# Nanobody variants against catechol 2,3-dioxygenase

The target is bacterial catechol 2,3-dioxygenase: MTLALATMTLVVADYDSAIAFYCQRLGFTLISDTALDAGKRWVVVGPEGGGARLLLAQAVGPTQQAAIGNQTGGRVMGFVETDDFAGEHAAMLARGVQFIEAPRDEAYGRVAVFIDLYGNKWDLIEPKG

The starting nanobody, numbered sequentially along its chain, is: QVQLQESGGGLVQAGGSLRLSCTTSGFTDNVAIMSWFRQAPGEEREFVGEILPGGGYTRYADSVKGRFTISRDNAKNTFYLQMNSLKTEDTAVYYCARQDAYTKGTLDPEWYDPWGQGTQVTVSS

Modelled complex:
Amino acid sequence: MTLALATMTLVVADYDSAIAFYCQRLGFTLISDTALDAGKRWVVVGPEGGGARLLLAQAVGPTQQAAIGNQTGGRVMGFVETDDFAGEHAAMLARGVQFIEAPRDEAYGRVAVFIDLYGNKWDLIEPKG
Amino acid sequence: QVQLQESGGGLVQAGGSLRLSCTTSGFTDNVAIMSWFRQAPGEEREFVGEILPGGGYTRYADSVKGRFTISRDNAKNTFYLQMNSLKTEDTAVYYCARQDAYTKGTLDPEWYDPWGQGTQVTVSS
Repeated sequence: MTLALATMTLVVADYDSAIAFYCQRLGFTLISDTALDAGKRWVVVGPEGGGARLLLAQAVGPTQQAAIGNQTGGRVMGFVETDDFAGEHAAMLARGVQFIEAPRDEAYGRVAVFIDLYGNKWDLIEPKG
Repeated sequence: QVQLQESGGGLVQAGGSLRLSCTTSGFTDNVAIMSWFRQAPGEEREFVGEILPGGGYTRYADSVKGRFTISRDNAKNTFYLQMNSLKTEDTAVYYCARQDAYTKGTLDPEWYDPWGQGTQVTVSS
């Protein structure tokens, strides 16, 4: 067995708003939503076809609350890959995802930056083969 | 059975304010995106704004940003549309509508179920 990077944490203000954005707007699937003790929930979302997933973790205390929307200091937090940029970009716009730039072509692929409900930045990317 | 009922419509002068209410039954606020739409005579329904479940994050159409605010009172199962600085072009029937938070959908009216029956807002000059 080799290592695989399976799940990354996203610090959220509340579970239900984050589930609504990442599932209904972005198009991820709710993979798990299990009650834990002390009002915590184990909430995992991700693409139906597999790949890395997000653990939605409710912020506790001022340090974690300050990370909401600012998890990478204003840099792009992650990349969502597609083999059909035009189709997926149009579908995301129809679902109400906010893109903060027009699509552009870079040496590594076609990209456009979008934001989540908190303002965390993501790239939609179609990589060059 | 999920039902929605709008109230609070009426006649108001331009520059005035009005608050609409949408009372819900048969589901919790935590599982639904709630939206306001409006329809002027002879036009199609247009998205006005939405409130996400849980933390109450909101988003608005450009035509109403800064003037309209959506909020909710979970204890009363009620959502509100506060309309300030009203203009004559805001005259329309206002509808509240529900969309499931856990499945993909678009902002097109066909993705919402149920709808309220609507409440008339008339803004006079």

All structures and binding effects here are computed predictions, with no experimental measurements behind them.

## Design 1: E50N and Y57F

In the binder's CDR2, Glu50 forms a salt bridge with target Arg25, and Tyr57 rests against target Leu117. With E50N and Y57F, predicted binding is greatly reduced, and no reliable complex emerges. Losing the charge pair is a plausible cause, although the missing tyrosine hydroxyl may also matter.

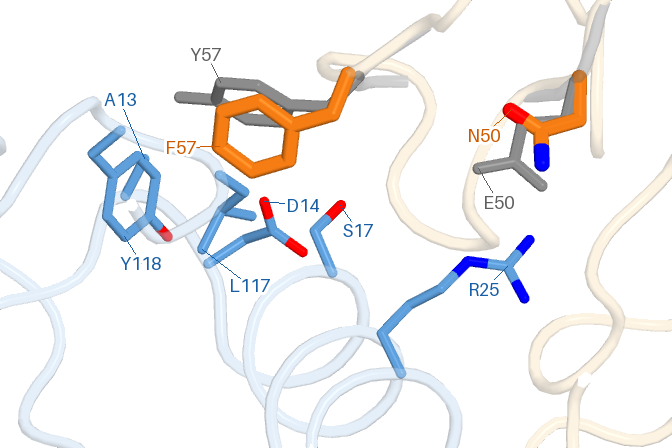
E50N and Y57F in the earlier pose (old side chains gray, new orange), with target Arg25 and Leu117 in blue. Only one of the repeated predictions is pictured each time, with dashes for its possible hydrogen bonds; a bond that most other predictions lack is treated as absent in the text.

## Design 2: A101S and K104H

These swaps alter the starting design's CDR3, where Ala101 touches target Ala20 and Lys104 lies against target Gly27 and Arg95. They are predicted to impair binding severely. The binder's placement becomes uncertain; serine may be too polar for the Ala20 surface.

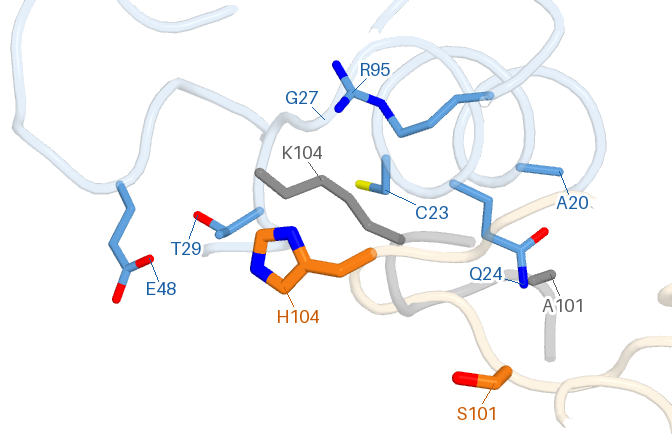
A101S and K104H with target Ala20, Gly27 and Arg95.

## Design 3: K104W and G105E

K104W removes the binder's positive charge near target Arg95, while G105E replaces a glycine that grazes target Gln24 and Arg95. Predicted binding falls sharply. There is no dependable pose, but two larger side chains may crowd the loop.

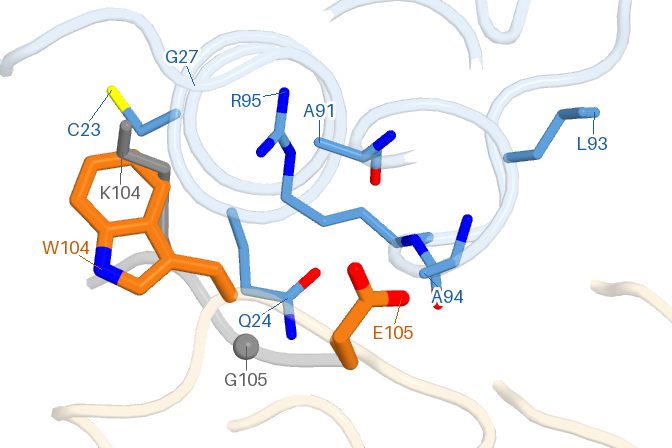
K104W and G105E in the earlier pose, with target Gln24 and Arg95.

## Design 4: Q99G and K104H

Binder Gln99 hydrogen-bonds to target Gln24. Pairing Q99G with K104H, beside target Arg95, greatly reduces predicted binding. Glycine cannot supply the side-chain bond and may loosen CDR3, though the histidine shared with design 2 could also be responsible.

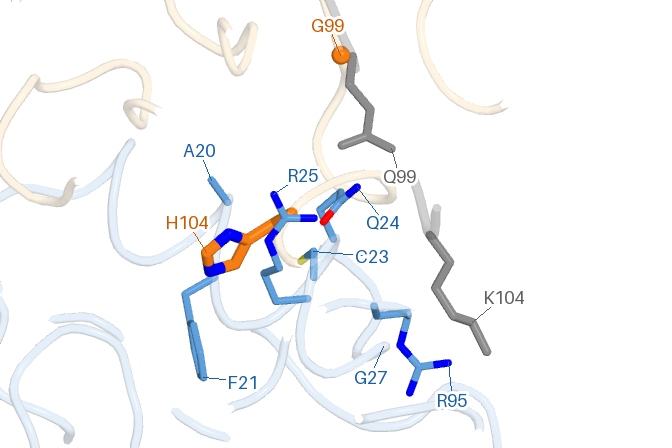
Q99G and K104H in the earlier pose, with target Gln24 and Arg95.

## Design 5: P53E and T103H

Binder Pro53 contacts target Asp16 and Ala20, and its backbone hydrogen-bonds to Ser17; binder Thr103 only brushes target Gln24. Swapping both is predicted to impair binding strongly. No clear pose results, but glutamate might be repelled by Asp16.

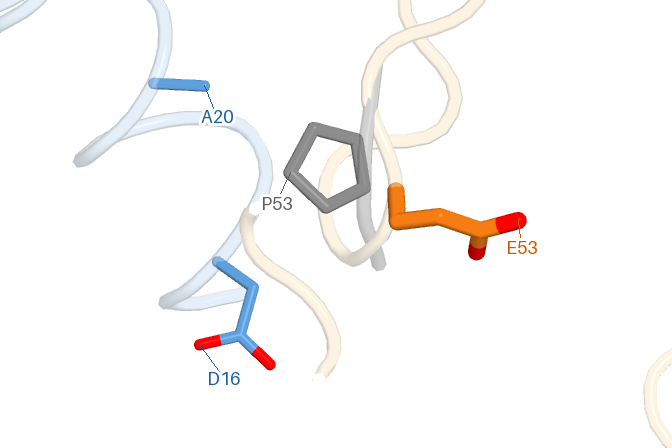
P53E in the earlier pose, with target Asp16 and Ala20.

## Design 6: Y57S and K104R

Y57S removes the binder's ring from target Leu117, and K104R retains a positive charge near target Arg95. Predicted binding is much reduced. Lost hydrophobic contact is a reasonable explanation, although the bulkier arginine cannot be excluded.

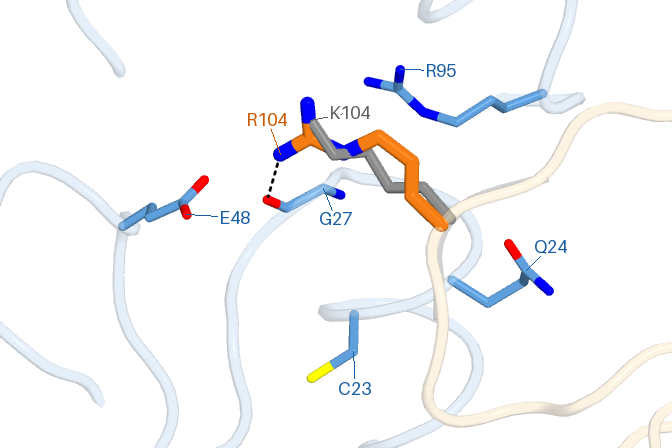
K104R with target Gly27, Glu48 and Arg95.

## Design 7: R59N and Q99D

Both swaps shorten binder side chains: Arg59, which touches target Gly96, and Gln99, which bonds to target Gln24. The result is a large drop in predicted binding. The complex is poorly defined, perhaps because the replacements cannot reach those partners.

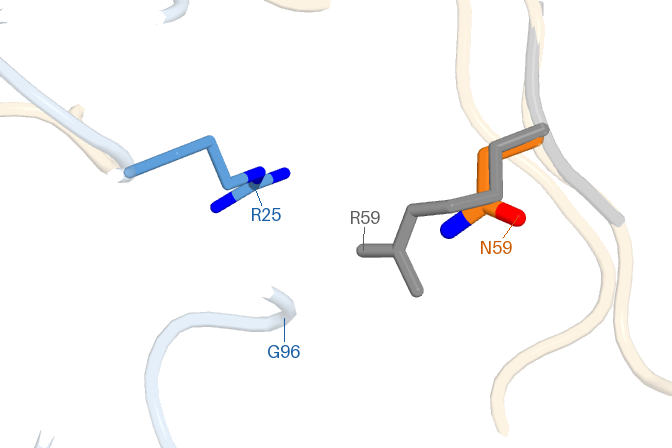
R59N in the earlier pose, with target Arg25 and Gly96.

## Design 8: I33N and P53T

Ile33, in the binder's CDR1, sits against target Ala20 and Gln24, and binder Pro53 meets the same helix. Predicted binding is greatly reduced when both are swapped. Polar replacements probably suit the methyl group of Ala20 poorly.

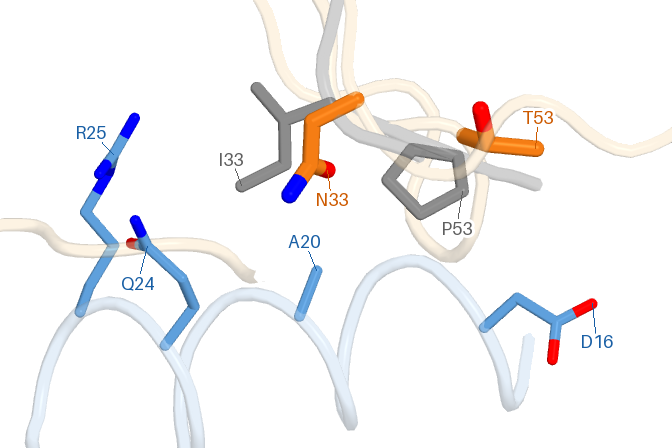
I33N and P53T in the earlier pose, with target Asp16, Ala20 and Gln24.

## Design 9: G55D and R59K

The backbone of binder Gly55 hydrogen-bonds to target Asp14 and Ser17, while binder Arg59 meets target Gly96. G55D and R59K are predicted to impair binding severely. With no trustworthy pose, repulsion between the new aspartate and Asp14 remains only a possibility.

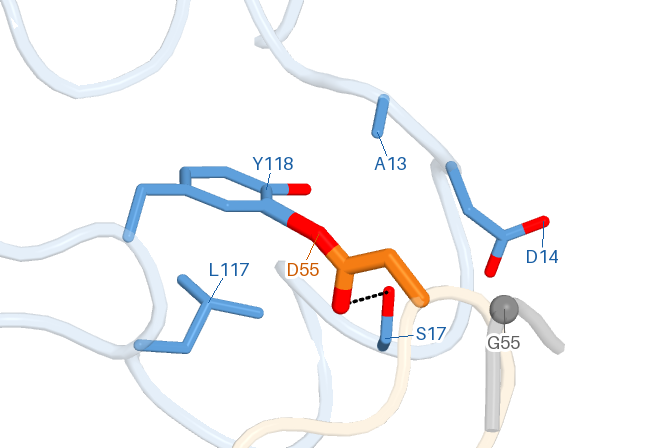
G55D with target Asp14 and Ser17.

## Design 10: L52F and L107V

Binder Leu52 lies against target Ser17 and Ala20. Binder Leu107 touches target Gly96 and shares a backbone hydrogen bond with Ala94. Replacing both leucines sharply reduces predicted binding. Both sites stay hydrophobic, which suggests that shape matters.

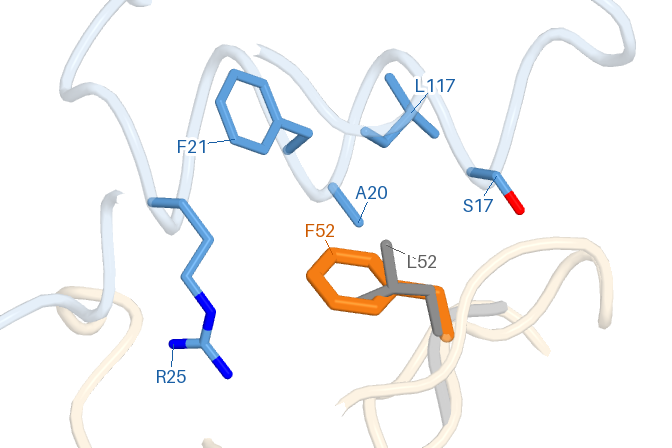
L52F in the earlier pose, with target Ser17 and Ala20.

## Design 11: L52T and G56D

L52T shortens the binder's leucine beside target Ser17 and Ala20, and G56D replaces a glycine that scarcely reaches Ser17. Predicted binding is far weaker, so the starting nanobody remains the best design so far. Lost packing or added negative charge near target Asp14 could explain this.

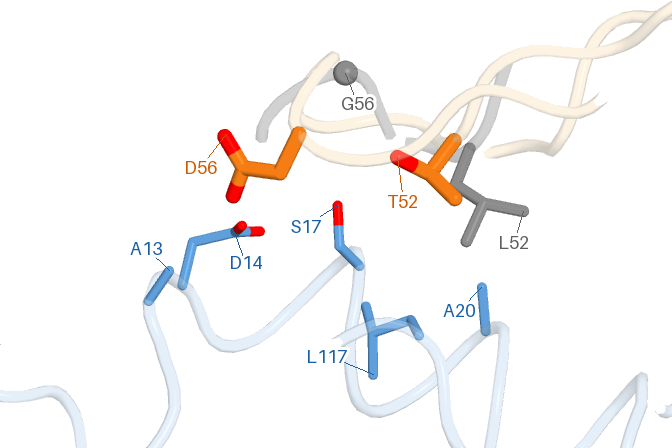
L52T and G56D in the earlier pose, with target Asp14, Ser17 and Ala20.

## Design 12: V31K and A101I

Val31, in the binder's CDR1, has no consistent target contact, and binder Ala101 touches only target Ala20. With V31K and A101I, predicted binding is improved, and both swaps are carried forward.

Lys31 forms a salt bridge with target Asp16, despite the nearby positive charge of target Arg41. Ile101 spreads across target Asp16, Ile19 and Ala20. Elsewhere, binder Tyr102 gains a hydrogen bond to target Asp33, and binder Lys104 leaves target Gly27. Charge pairing and fuller coverage of the helix may both help, but neither is tested alone.

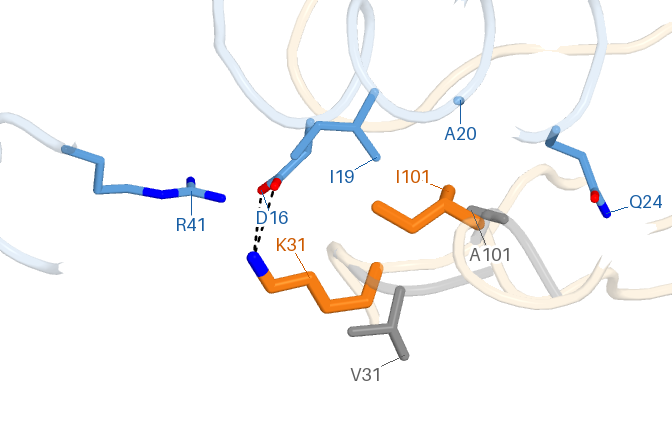
V31K and A101I with target Asp16, Ile19, Ala20 and Arg41.

## Design 13: I33R and Y57N

In the best design so far, binder Ile33 contacts target Ala20 and Gln24, and binder Tyr57 covers target Ala13, Leu117 and Tyr118. The swaps greatly reduce predicted binding. The pose becomes uncertain, plausibly because charged or polar groups replace hydrophobic packing.

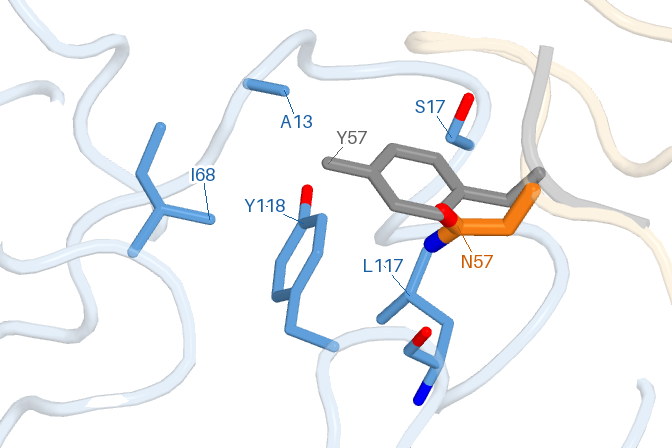
Y57N in the earlier pose, with target Ala13, Leu117 and Tyr118.

## Design 14: G54S and T106A

Binder Gly54 skims target Asp14 and Ser17, while binder Thr106 rests on target Ala94 and Arg95. G54S and T106A are predicted to impair binding, and neither is kept.

Ser54 now contacts target Asp14, Ala106 retains only target Arg95, and binder Lys104 returns to target Gly27 with a hydrogen bond. These contacts do not clearly explain the decline; serine may restrict a turn that favors glycine.

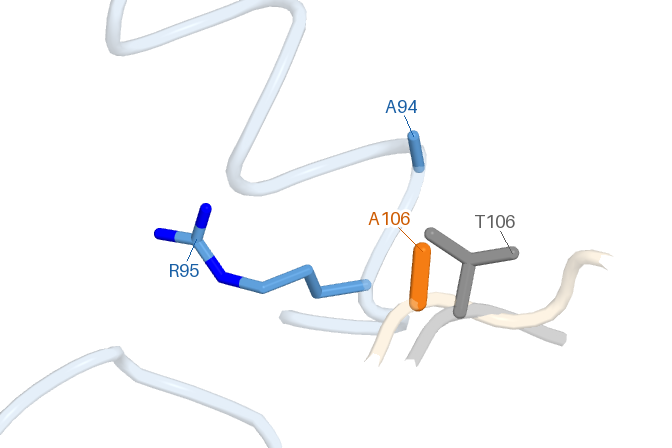
T106A with target Ala94 and Arg95.

## Design 15: I33E and D100I

Binder Ile33 lies on target Ala20 and Gln24, and the backbone of binder Asp100 bonds to that same glutamine. Predicted binding drops steeply with these swaps. No reliable complex forms, and all three polar replacements of Ile33 are consistent with a hydrophobic preference, though each has a companion swap.

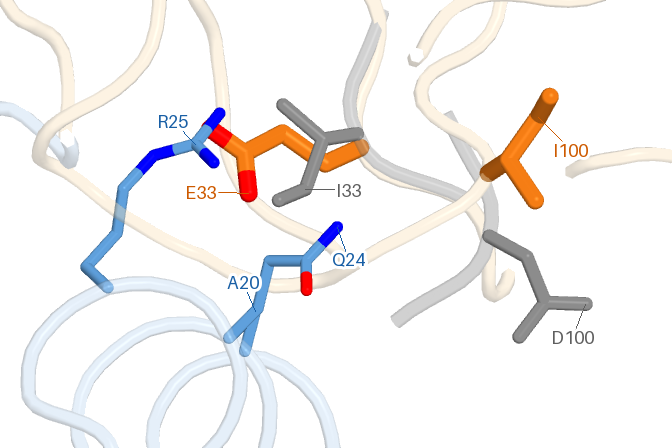
I33E and D100I in the earlier pose, with target Ala20 and Gln24.

## Design 16: E50F and T103Y

Aromatic rings replace binder Glu50, the partner of target Arg25, and binder Thr103, whose backbone now bonds to target Gln24. Predicted binding is severely reduced. As in design 1, the missing salt bridge is a likely contributor.

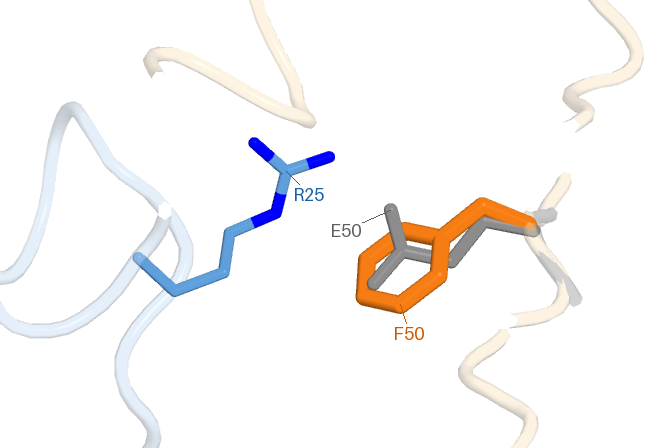
E50F in the earlier pose, with target Arg25.

## Design 17: K31E and D100H

K31E reverses the binder charge paired with target Asp16, and D100H changes a residue whose backbone bonds to target Gln24. Together they are predicted to impair binding greatly. The new contacts are uncertain, but repulsion from Asp16 would fit.

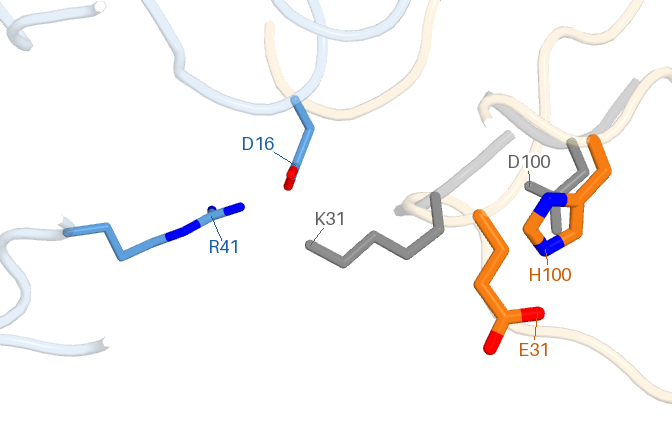
K31E and D100H with target Asp16 and Arg41.

## Design 18: G55A and T106G

G55A adds a methyl group where the binder's backbone bonds to target Asp14 and Ser17. T106G removes the side chain lying on target Ala94 and Arg95. Relative to design 12, predicted binding is greatly improved, and both swaps are kept.

Ala55 retains only the Asp14 bond, and Gly106 makes little contact. However, binder Lys104 gains a salt bridge with target Glu48, and binder Leu107 meets target Arg25. Target Gln24 now bonds to the backbone of binder Ile101 instead of Asp100. Glycine may let CDR3 settle differently while alanine steadies CDR2, but their contributions cannot be separated.

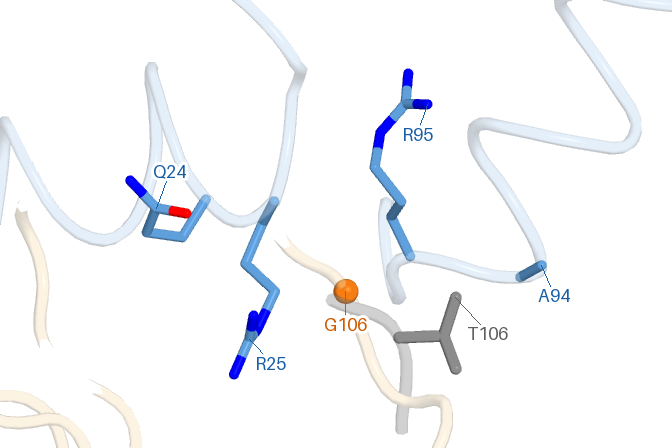
T106G with target Gln24, Arg25, Ala94 and Arg95.

## What the target wants from a binder

The best design overall is design 18, with this sequence: QVQLQESGGGLVQAGGSLRLSCTTSGFTDNKAIMSWFRQAPGEEREFVGEILPGAGYTRYADSVKGRFTISRDNAKNTFYLQMNSLKTEDTAVYYCARQDIYTKGGLDPEWYDPWGQGTQVTVSS

It carries V31K, G55A, A101I and T106G. Its interface is confidently modelled, and its predicted binding is much improved over the start.

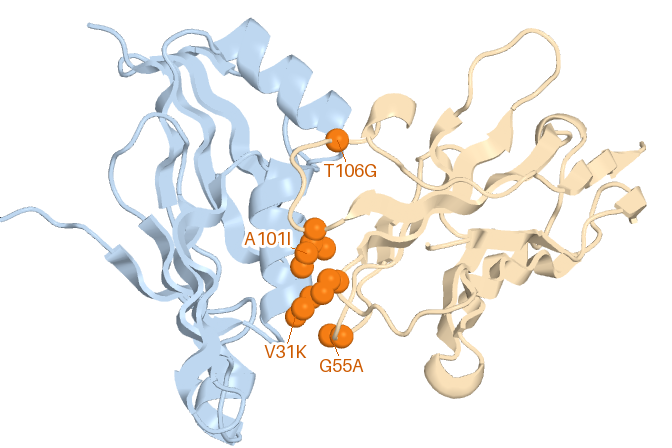
The final complex, with the target pale blue, the binder pale orange and changed side chains as orange spheres.

The predictions favor nonpolar binder residues along the target helix around Ala20: Ile33, Leu52, Pro53 and Ile101. Nearby, binder Tyr57 covers target Leu117 and Tyr118, binder Tyr102 meets target Leu30 and Asp33, and binder Arg59 and Leu107 contact target Gly96.

They also favor complementary charges, with binder Lys31, Glu50 and Lys104 facing target Asp16, Arg25 and Glu48, respectively. Binder Gln99 and Tyr112 add hydrogen bonds to Arg25. Small residues at binder positions 54 to 56, 105 and 106 appear to let the backbone approach target Asp14 and Gln24.

Because every swap comes in a pair, these preferences are inferences. The predictions argue against polar replacements on the hydrophobic contacts, added bulk at the loop glycines, loss of the binder's acid at position 50, and new negative charges near target Asp14 and Asp16.